# Substitutions in a nanobody against a DUF1801 domain-containing protein

The target is a DUF1801 domain-containing protein from Pseudomonadota: MSGVVIVDNGEYDDIKDNMKAELVHRAKSILPGGEIVEMVVWRLPRPVAGSSHPYKYRLFFGRDGKRIVGFDNERGKGDHCHLDGKEYPYRFTSVNELMADFLAEVRKRMPT

The starting nanobody, numbered sequentially along its chain, is: EVQLVESGGGLVQAGGSLRLSCVASGITLSSSIIAWYRQPPGNERDWVATIMGDSTVYADSVKGRFTVSRDNAKNTLYLQMNSLEPEDTATYYCWDLTRDIWGQGTLVTVSS

This is the structural model for those sequences.
């Protein structure tokens, strides 16, 4: 995983633009099998670079130091997802759909 | 045998409150990612809320009105629904994402 961003108080990058991000979702858990699930969504005062909407997000599911599912629009790359090591464009519609889409992809990759 | 059983649904007037329960057997809820979904009559299931570890995230349409809690001693998840509106009418399901197990659902009808 690359692109670590240090955020001290839940505020992100937008200090450069004299505006403050608002936290929408934050959740993290480590499952008994060692899987890590993290969901972080912010709302910015204006569209995120590379996206047509104001939500900046990082949703992560991984194990053994490896990302299995990721949804993010960080680093100006636009909305995209990472599935089993491959990157795809993602069509953002709403935060609720984003959350549901992420959970669906995570479910597909949970052991039975 | 792994089971999730929802209960607590019923008919309630708009503005009223209702508490749903999801009782788990054969799994430990505190070690799972569990979500509430709802299916309005004639529509697809919509995401309502997710609890994982000590974190809970909510769909925008229920934020501030619905609260998820967990009683680990009873292995039970609750959905407290306040300020109910007719559009909250749906069958409510709990879902163990970790094992892909759904409950049978419990019907909530909100009358005007």
């Amino acid at each position: 995983m690359s692109g670590v961003v240090i955020v001290d108080n839940g505020e992100y990058d937008d200090i450069k633009d004299n505006m403050k991000a608002e936290l929408v979702h934050r959740a993290k858990s480590i499952l008994p099998g060692g899987e890590i699930v993290e969901m972080v969504v912010w709302r910015l005062p204006r569209p995120v670079a590379g996206s047509s909407h104001p939500y900046k997000y990082r949703l992560f599911f991984g194990r053994d130091g490896k990302r299995i599912v990721g949804f993010d629009n960080e680093r100006g790359k636009g909305d995209h997802c990472h599935l089993d090591g491959k990157e795809y464009p993602y069509r953002f519609t709403s935060v609720n759909e984003l959350m549901a889409d992420f959970l669906a992809e995570v479910r597909k990759r949970m052991p039975t | 045998e792994v089971q999730l059983v929802e209960s607590g649904g019923g008919l309630v007037q708009a503005g009223g409150s209702l508490r749903l329960s999801c009782v788990a057997s054969g799994i430990t809820l505190s070690s799972s990612i569990i979500a509430w979904y709802r299916q309005p009559p004639g529509n697809e299931r919509d995401w309502v809320a997710t609890i994982m570890g000590d974190s809970t995230v909510y769909a925008d349409s229920v934020k501030g009105r619905f609260t998820v809690s967990r009683d680990n001693a009873k292995n039970t998840l609750y959905l407290q629904m306040n300020s109910l509106e007719p559009e909250d009418t749906a069958t409510y399901y709990c879902w163990d994402l970790t094992r892909d197990i759904w409950g049978q659902g419990t019907l909530v009808t909100v009358s005007s």

Nothing here is measured; all structures and outcomes are computed predictions.

Design 1. M52L changes a CDR2 methionine that lies across target Ala27, Lys28, Ser29, Val37 and Met39. Following this substitution, the complex is predicted to be about equally stable. Leucine reaches the same residues, suggesting that either hydrophobic side chain fits here. The starting sequence remains the parent, the best design so far.

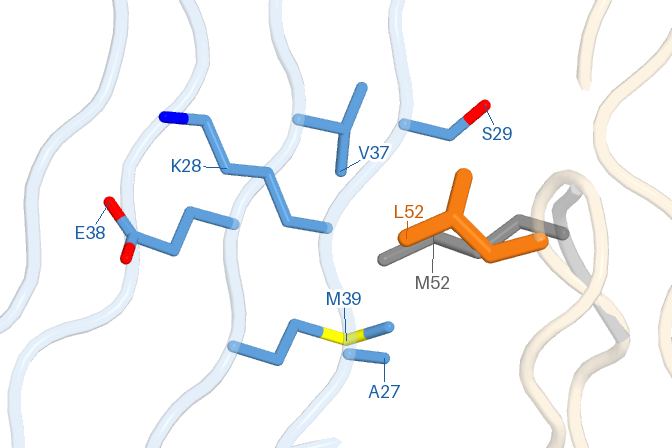
M52L, with the old side chain gray, the new one orange, and target residues including Ala27, Ser29, Val37 and Met39 blue. The close-ups each come from a single predicted structure, whose polar contacts are dashed; some don't hold up in repeat predictions, and the text doesn't count them.

Design 2. L97F enlarges a CDR3 leucine resting against Leu103 and Arg107 on a target helix. Predicted binding after L97F is much weaker, so Leu97 stays. Phenylalanine keeps those contacts, adds target Val106 and makes a backbone hydrogen bond to Arg107. These contacts do not explain the loss, though a rigid ring may fit the helix poorly.

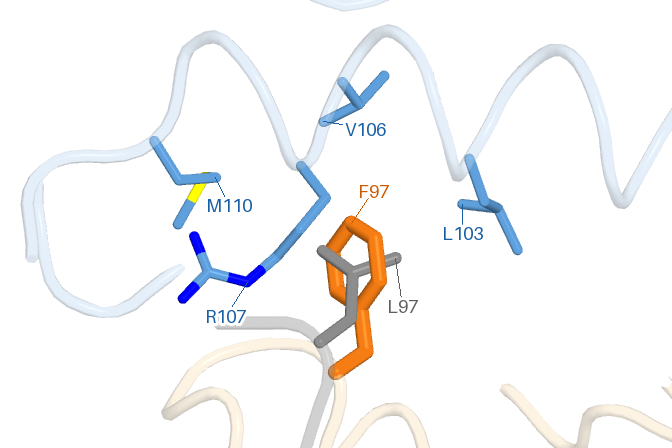
L97F beside target Leu103, Val106, Arg107 and Met110.

Design 3. G53N replaces a CDR2 glycine that grazes target Ser29. The computed verdict is a loss, and the parent stands. Asparagine only brushes target Lys28 and Ser29, so it may disturb the loop without gaining a useful partner.

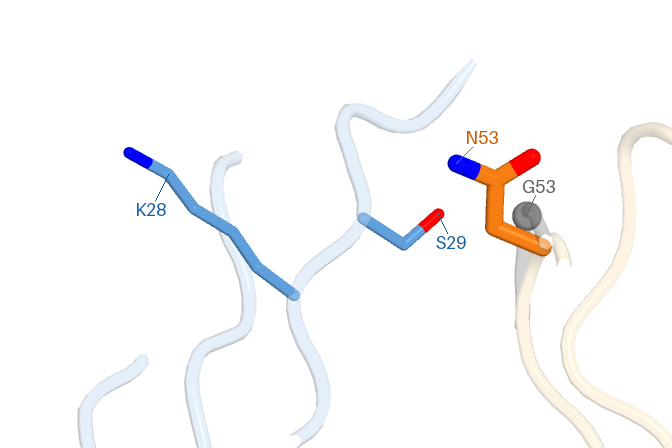
G53N near target Lys28 and Ser29.

Design 4. M52L/T98R pairs the earlier CDR2 substitution, over the target's strands, with replacement of a CDR3 threonine touching target Met110. In terms of predicted binding, the pair is an improvement and becomes the parent. Arg98 keeps Met110, forms a salt bridge with target Glu35 and hydrogen-bonds to the backbone of target Pro111. Binder Trp95 and Leu97 also engage more of the target. Since M52L alone is neutral, arginine probably supplies the gain.

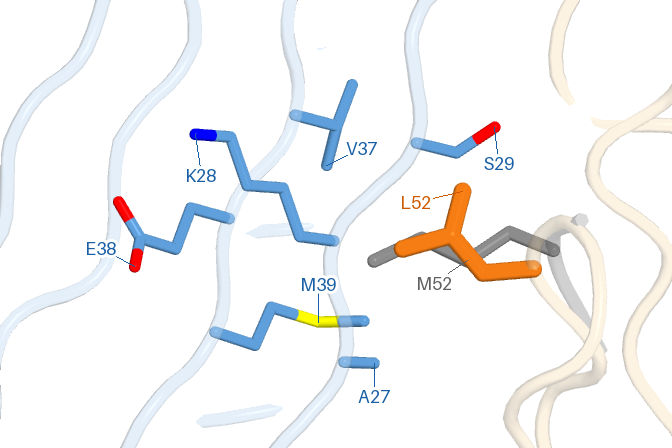
M52L among target Ala27, Lys28, Ser29, Val37 and Met39.

Design 5. R98Y replaces the arginine that reaches target Glu35, Met110 and Pro111. When introduced into this binder, it greatly impairs predicted binding and is dropped. Tyrosine lies against target Pro32 and Met110 but makes neither polar link, and binder Ser31 loses Pro32. Aromatic contact apparently cannot stand in for arginine's charge and hydrogen bonding.

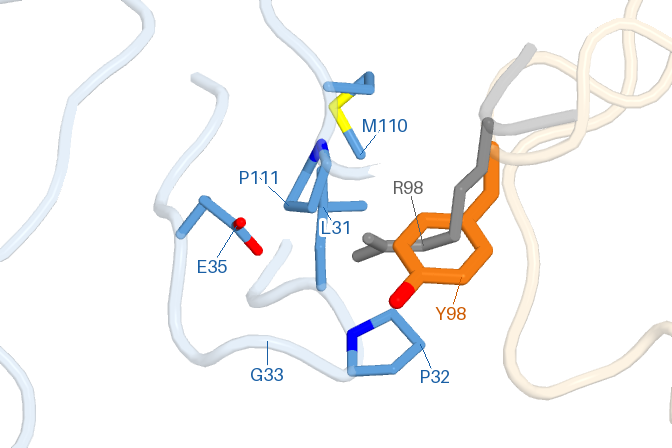
R98Y with target Pro32, Glu35, Met110 and Pro111.

Design 6. R98K exchanges the same arginine, the partner of target Glu35, for another positive residue. The modelled complex is less stable, so Arg98 stays. Lysine retains only target Met110. Charge alone seems insufficient: arginine's longer reach and branched tip probably let it join Glu35 and the Pro111 backbone at once.

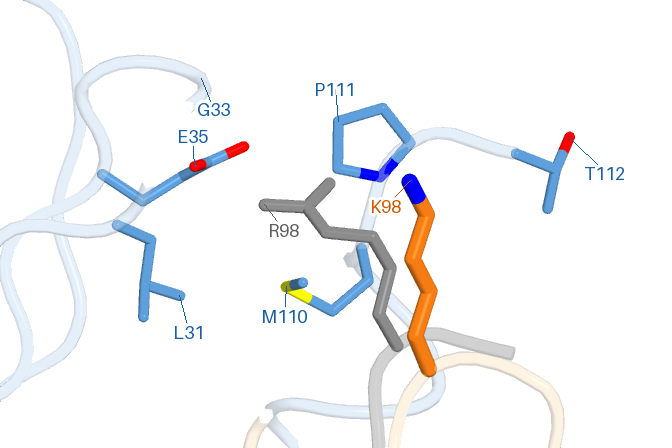
R98K with target Glu35, Met110, Pro111 and Thr112.

Design 7. W95Y/L97M alters two CDR3 residues that both touch target Leu103 and Arg107, with Leu97 also reaching Val106 and Met110. Binding afterward is predicted to be far weaker, and neither is kept. Tyr95 merely skims Arg107, Met97 loses Val106 and Met110, and binder Arg98 loses its salt bridge. Poorer coverage of the helix is a likely cause, but the two effects cannot be separated.

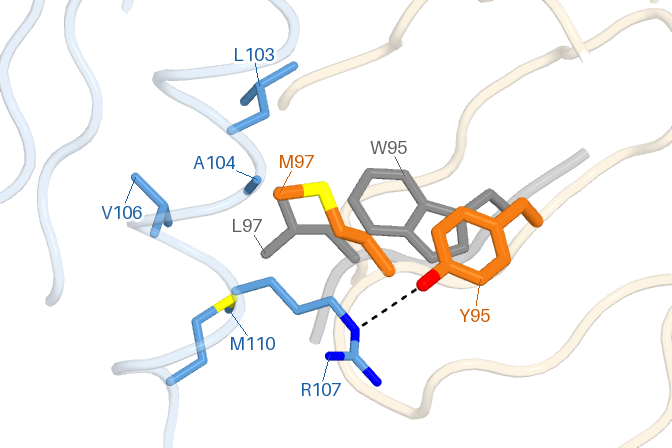
W95Y/L97M against target Leu103, Val106, Arg107 and Met110.

Design 8. G53P puts proline in place of the CDR2 glycine near target Ser29. Incorporating it is expected to boost affinity, and this design becomes the parent. Pro53 meets target Leu31, binder Asp54 gains a backbone hydrogen bond to Ser29, and framework Tyr37 reaches target Ala100. The ring may hold the loop in a useful shape, outweighing contacts lost by binder Leu52 and Val57 and the approach of binder Asp46 to the similarly charged target Glu97.

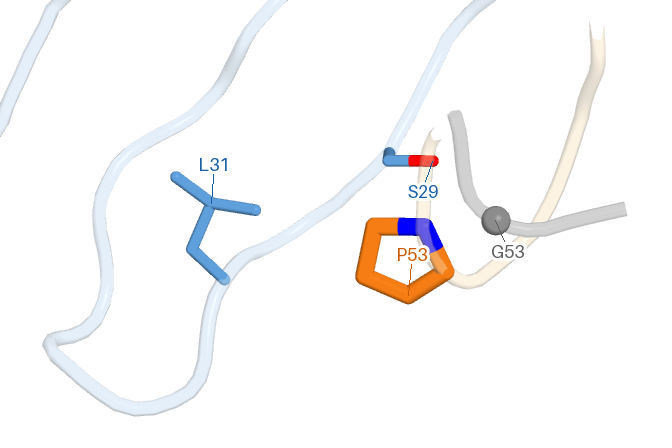
G53P beside target Ser29 and Leu31.

Design 9. P53A removes the ring that touches target Leu31. The predicted verdict is a loss, so Pro53 stays. Alanine only grazes target Ser29, and the new contacts of binder Asp54 and Tyr37 disappear. This supports a role for proline's shape that a methyl group cannot fill.

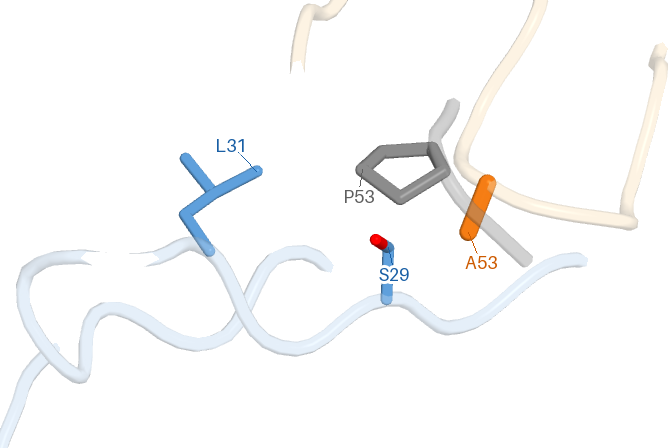
P53A beside target Ser29 and Leu31.

Design 10. S31N/D54Q changes a CDR1 serine touching target Pro32 and the CDR2 aspartate whose backbone bonds to target Ser29. Incorporating both is expected to leave affinity about the same, and the parent is retained. Asn31 keeps Pro32, while Gln54 adds hydrogen bonds to Ser29 and the backbone of target Ile30. Such bonds may do little more than replace those made with water.

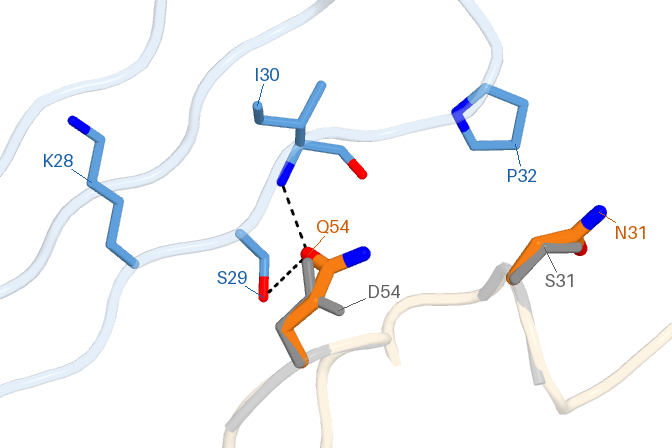
S31N/D54Q with target Lys28, Ser29, Ile30 and Pro32.

Design 11. V57I slightly lengthens a CDR2 valine in contact with target Ala27. For predicted binding, it is neither a clear gain nor a loss, so Val57 stays. Isoleucine additionally reaches target His25 and Met39, suggesting room for an extra carbon but little reward for it.

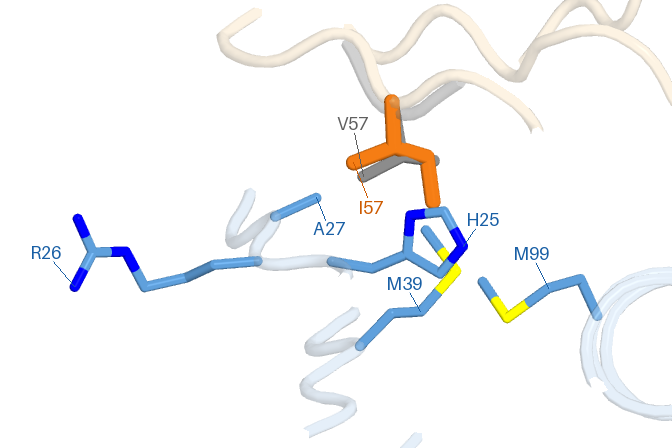
V57I near target His25, Ala27 and Met39.

Design 12. S31A/P53E replaces the serine on target Pro32 and the proline on target Leu31. In this binder, the pair impairs modelled binding and is discarded. Both new residues make only glancing contact, and binder Asp54 loses its backbone hydrogen bond. The resemblance to P53A points toward the missing proline, although S31A may contribute.

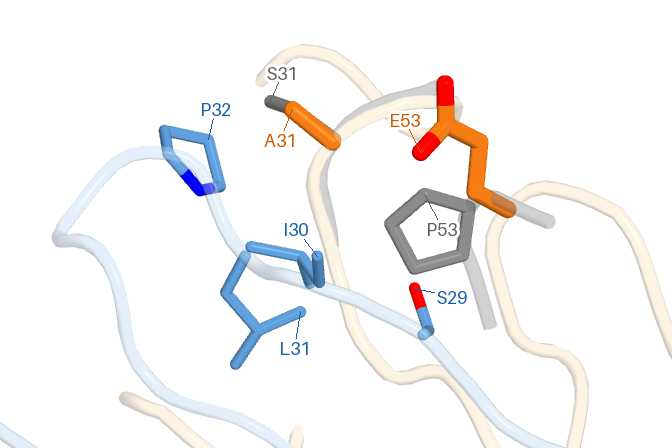
S31A/P53E along target Ser29, Ile30, Leu31 and Pro32.

Design 13. S31N alone changes the CDR1 serine beside target Pro32. Following it, the computed complex is about as stable as before, and the parent stands. Asparagine preserves that contact, so either small polar residue seems acceptable. The salt bridge from binder Arg98 to target Glu35, absent from the current parent's model, returns without evident benefit.

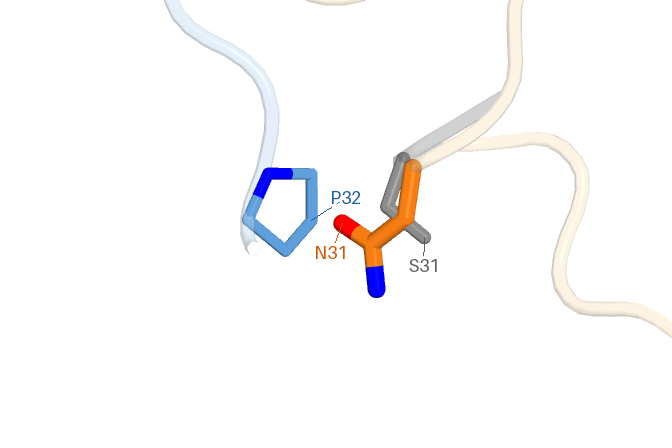
S31N next to target Pro32.

Design 14. I33Y/D54N changes a CDR1 isoleucine against target Leu31 and the aspartate bonded to target Ser29. Predicted binding after the pair is much weaker, and both are dropped. Tyr33 adds target Val37, and Asn54 bonds to Ser29 but loses the backbone link. Binder Ser31 and Tyr37 also lose their contacts. The bulky ring may shift the interface, though neither substitution is tested alone.

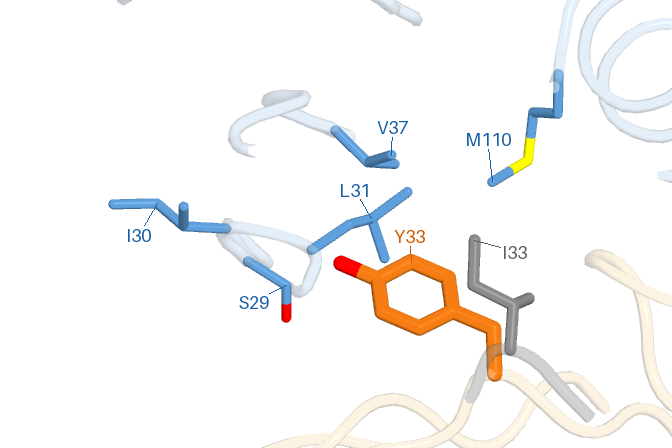
I33Y among target Ser29, Leu31, Val37 and Met110.

Design 15. V57W puts a large ring in place of the valine on target Ala27. The computed verdict is a loss, leaving Val57 in place. Tryptophan spreads over target His25, Met39, Val41, Leu59, Val95 and Met99, while framework Trp47 loses His25 and framework Tyr37 loses target Ala100. Its broad footprint may come at the expense of the surrounding fit.

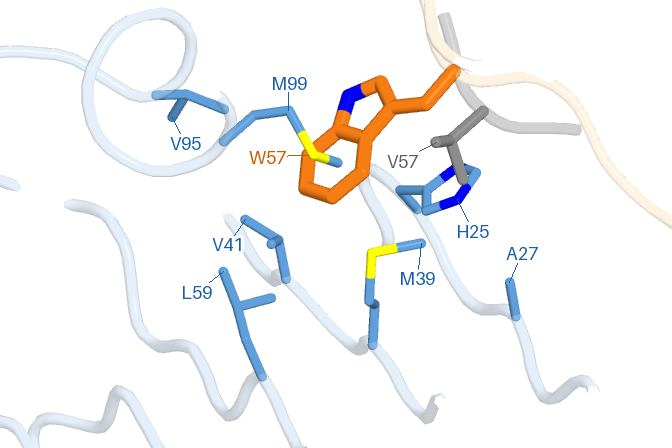
V57W among target His25, Met39, Val41, Leu59, Val95 and Met99.

Design 16. D100E lengthens the CDR3 aspartate that forms a salt bridge with target Arg107. Incorporating it is predicted to reduce affinity, so Asp100 stays. Glutamate keeps both the contact and the salt bridge, leaving no obvious explanation for the loss.

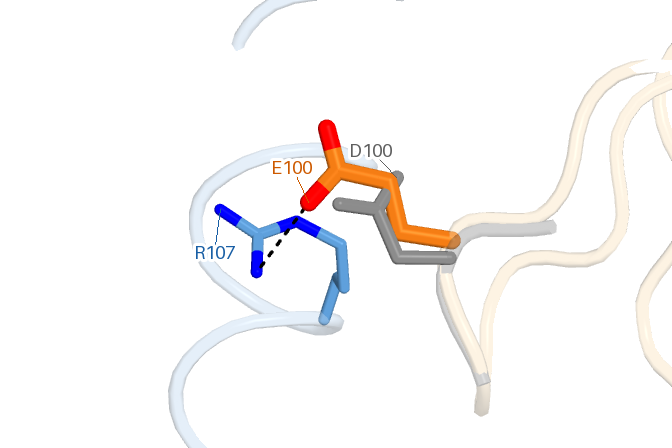
D100E beside target Arg107.

Design 17. L52M restores methionine in CDR2, where leucine now touches only target Ser29 and Met39. In terms of predicted binding, it improves on the parent and is kept. Methionine recovers target Ala27, Lys28 and Val37, binder Asp54 adds hydrogen bonds to target Ser29 and Ile30, and binder Arg98 regains target Glu35. Its flexible chain may suit a loop stiffened by Pro53, showing why a once-neutral exchange deserves another test after its neighbors change.

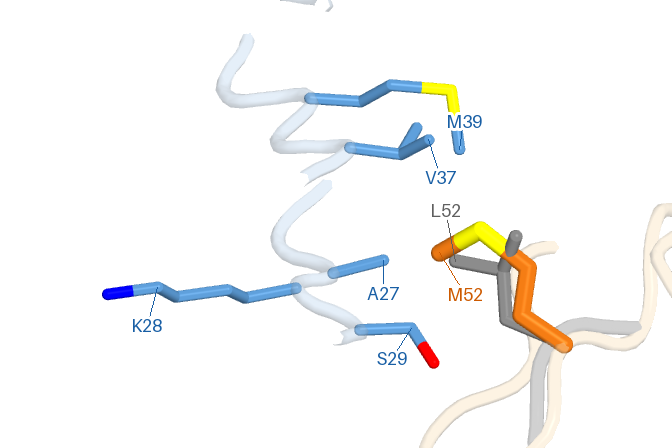
L52M across target Ala27, Lys28, Ser29, Val37 and Met39.

Design 17 is the best overall. It differs from the start by G53P/T98R and is predicted to bind far better, with a confidently modelled interface: EVQLVESGGGLVQAGGSLRLSCVASGITLSSSIIAWYRQPPGNERDWVATIMPDSTVYADSVKGRFTVSRDNAKNTLYLQMNSLEPEDTATYYCWDLRRDIWGQGTLVTVSS

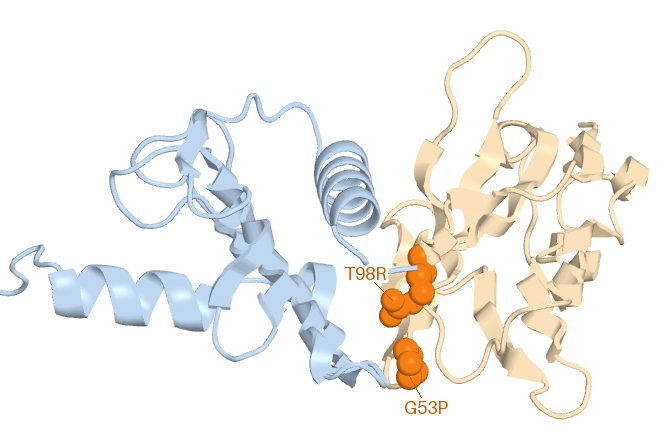
The final complex, with the target pale blue, the binder pale orange and the G53P/T98R side chains as orange spheres.

The predictions favor a binder that holds the target's strands with CDR2 and its helix with CDR3. In CDR2, they favor flexible, hydrophobic Met52 beside rigid Pro53, followed by a residue at 54 that hydrogen-bonds to target Ser29. In CDR3, they favor Trp95 and Leu97 against target Leu103 and Arg107, the short acid Asp100 opposite Arg107, and Arg98 reaching target Glu35 and Pro111. Binder Ile33 and framework Trp47 add hydrophobic contact, while binder position 31 accepts serine or asparagine and 57 accepts valine or isoleucine.

They disfavor phenylalanine at binder position 97, tyrosine or lysine at 98, tryptophan at 57, glutamate at 100 and removal of Pro53, as well as the pairs W95Y/L97M and I33Y/D54N. On this target, a side chain's shape and reach appear to matter more than how many residues it touches.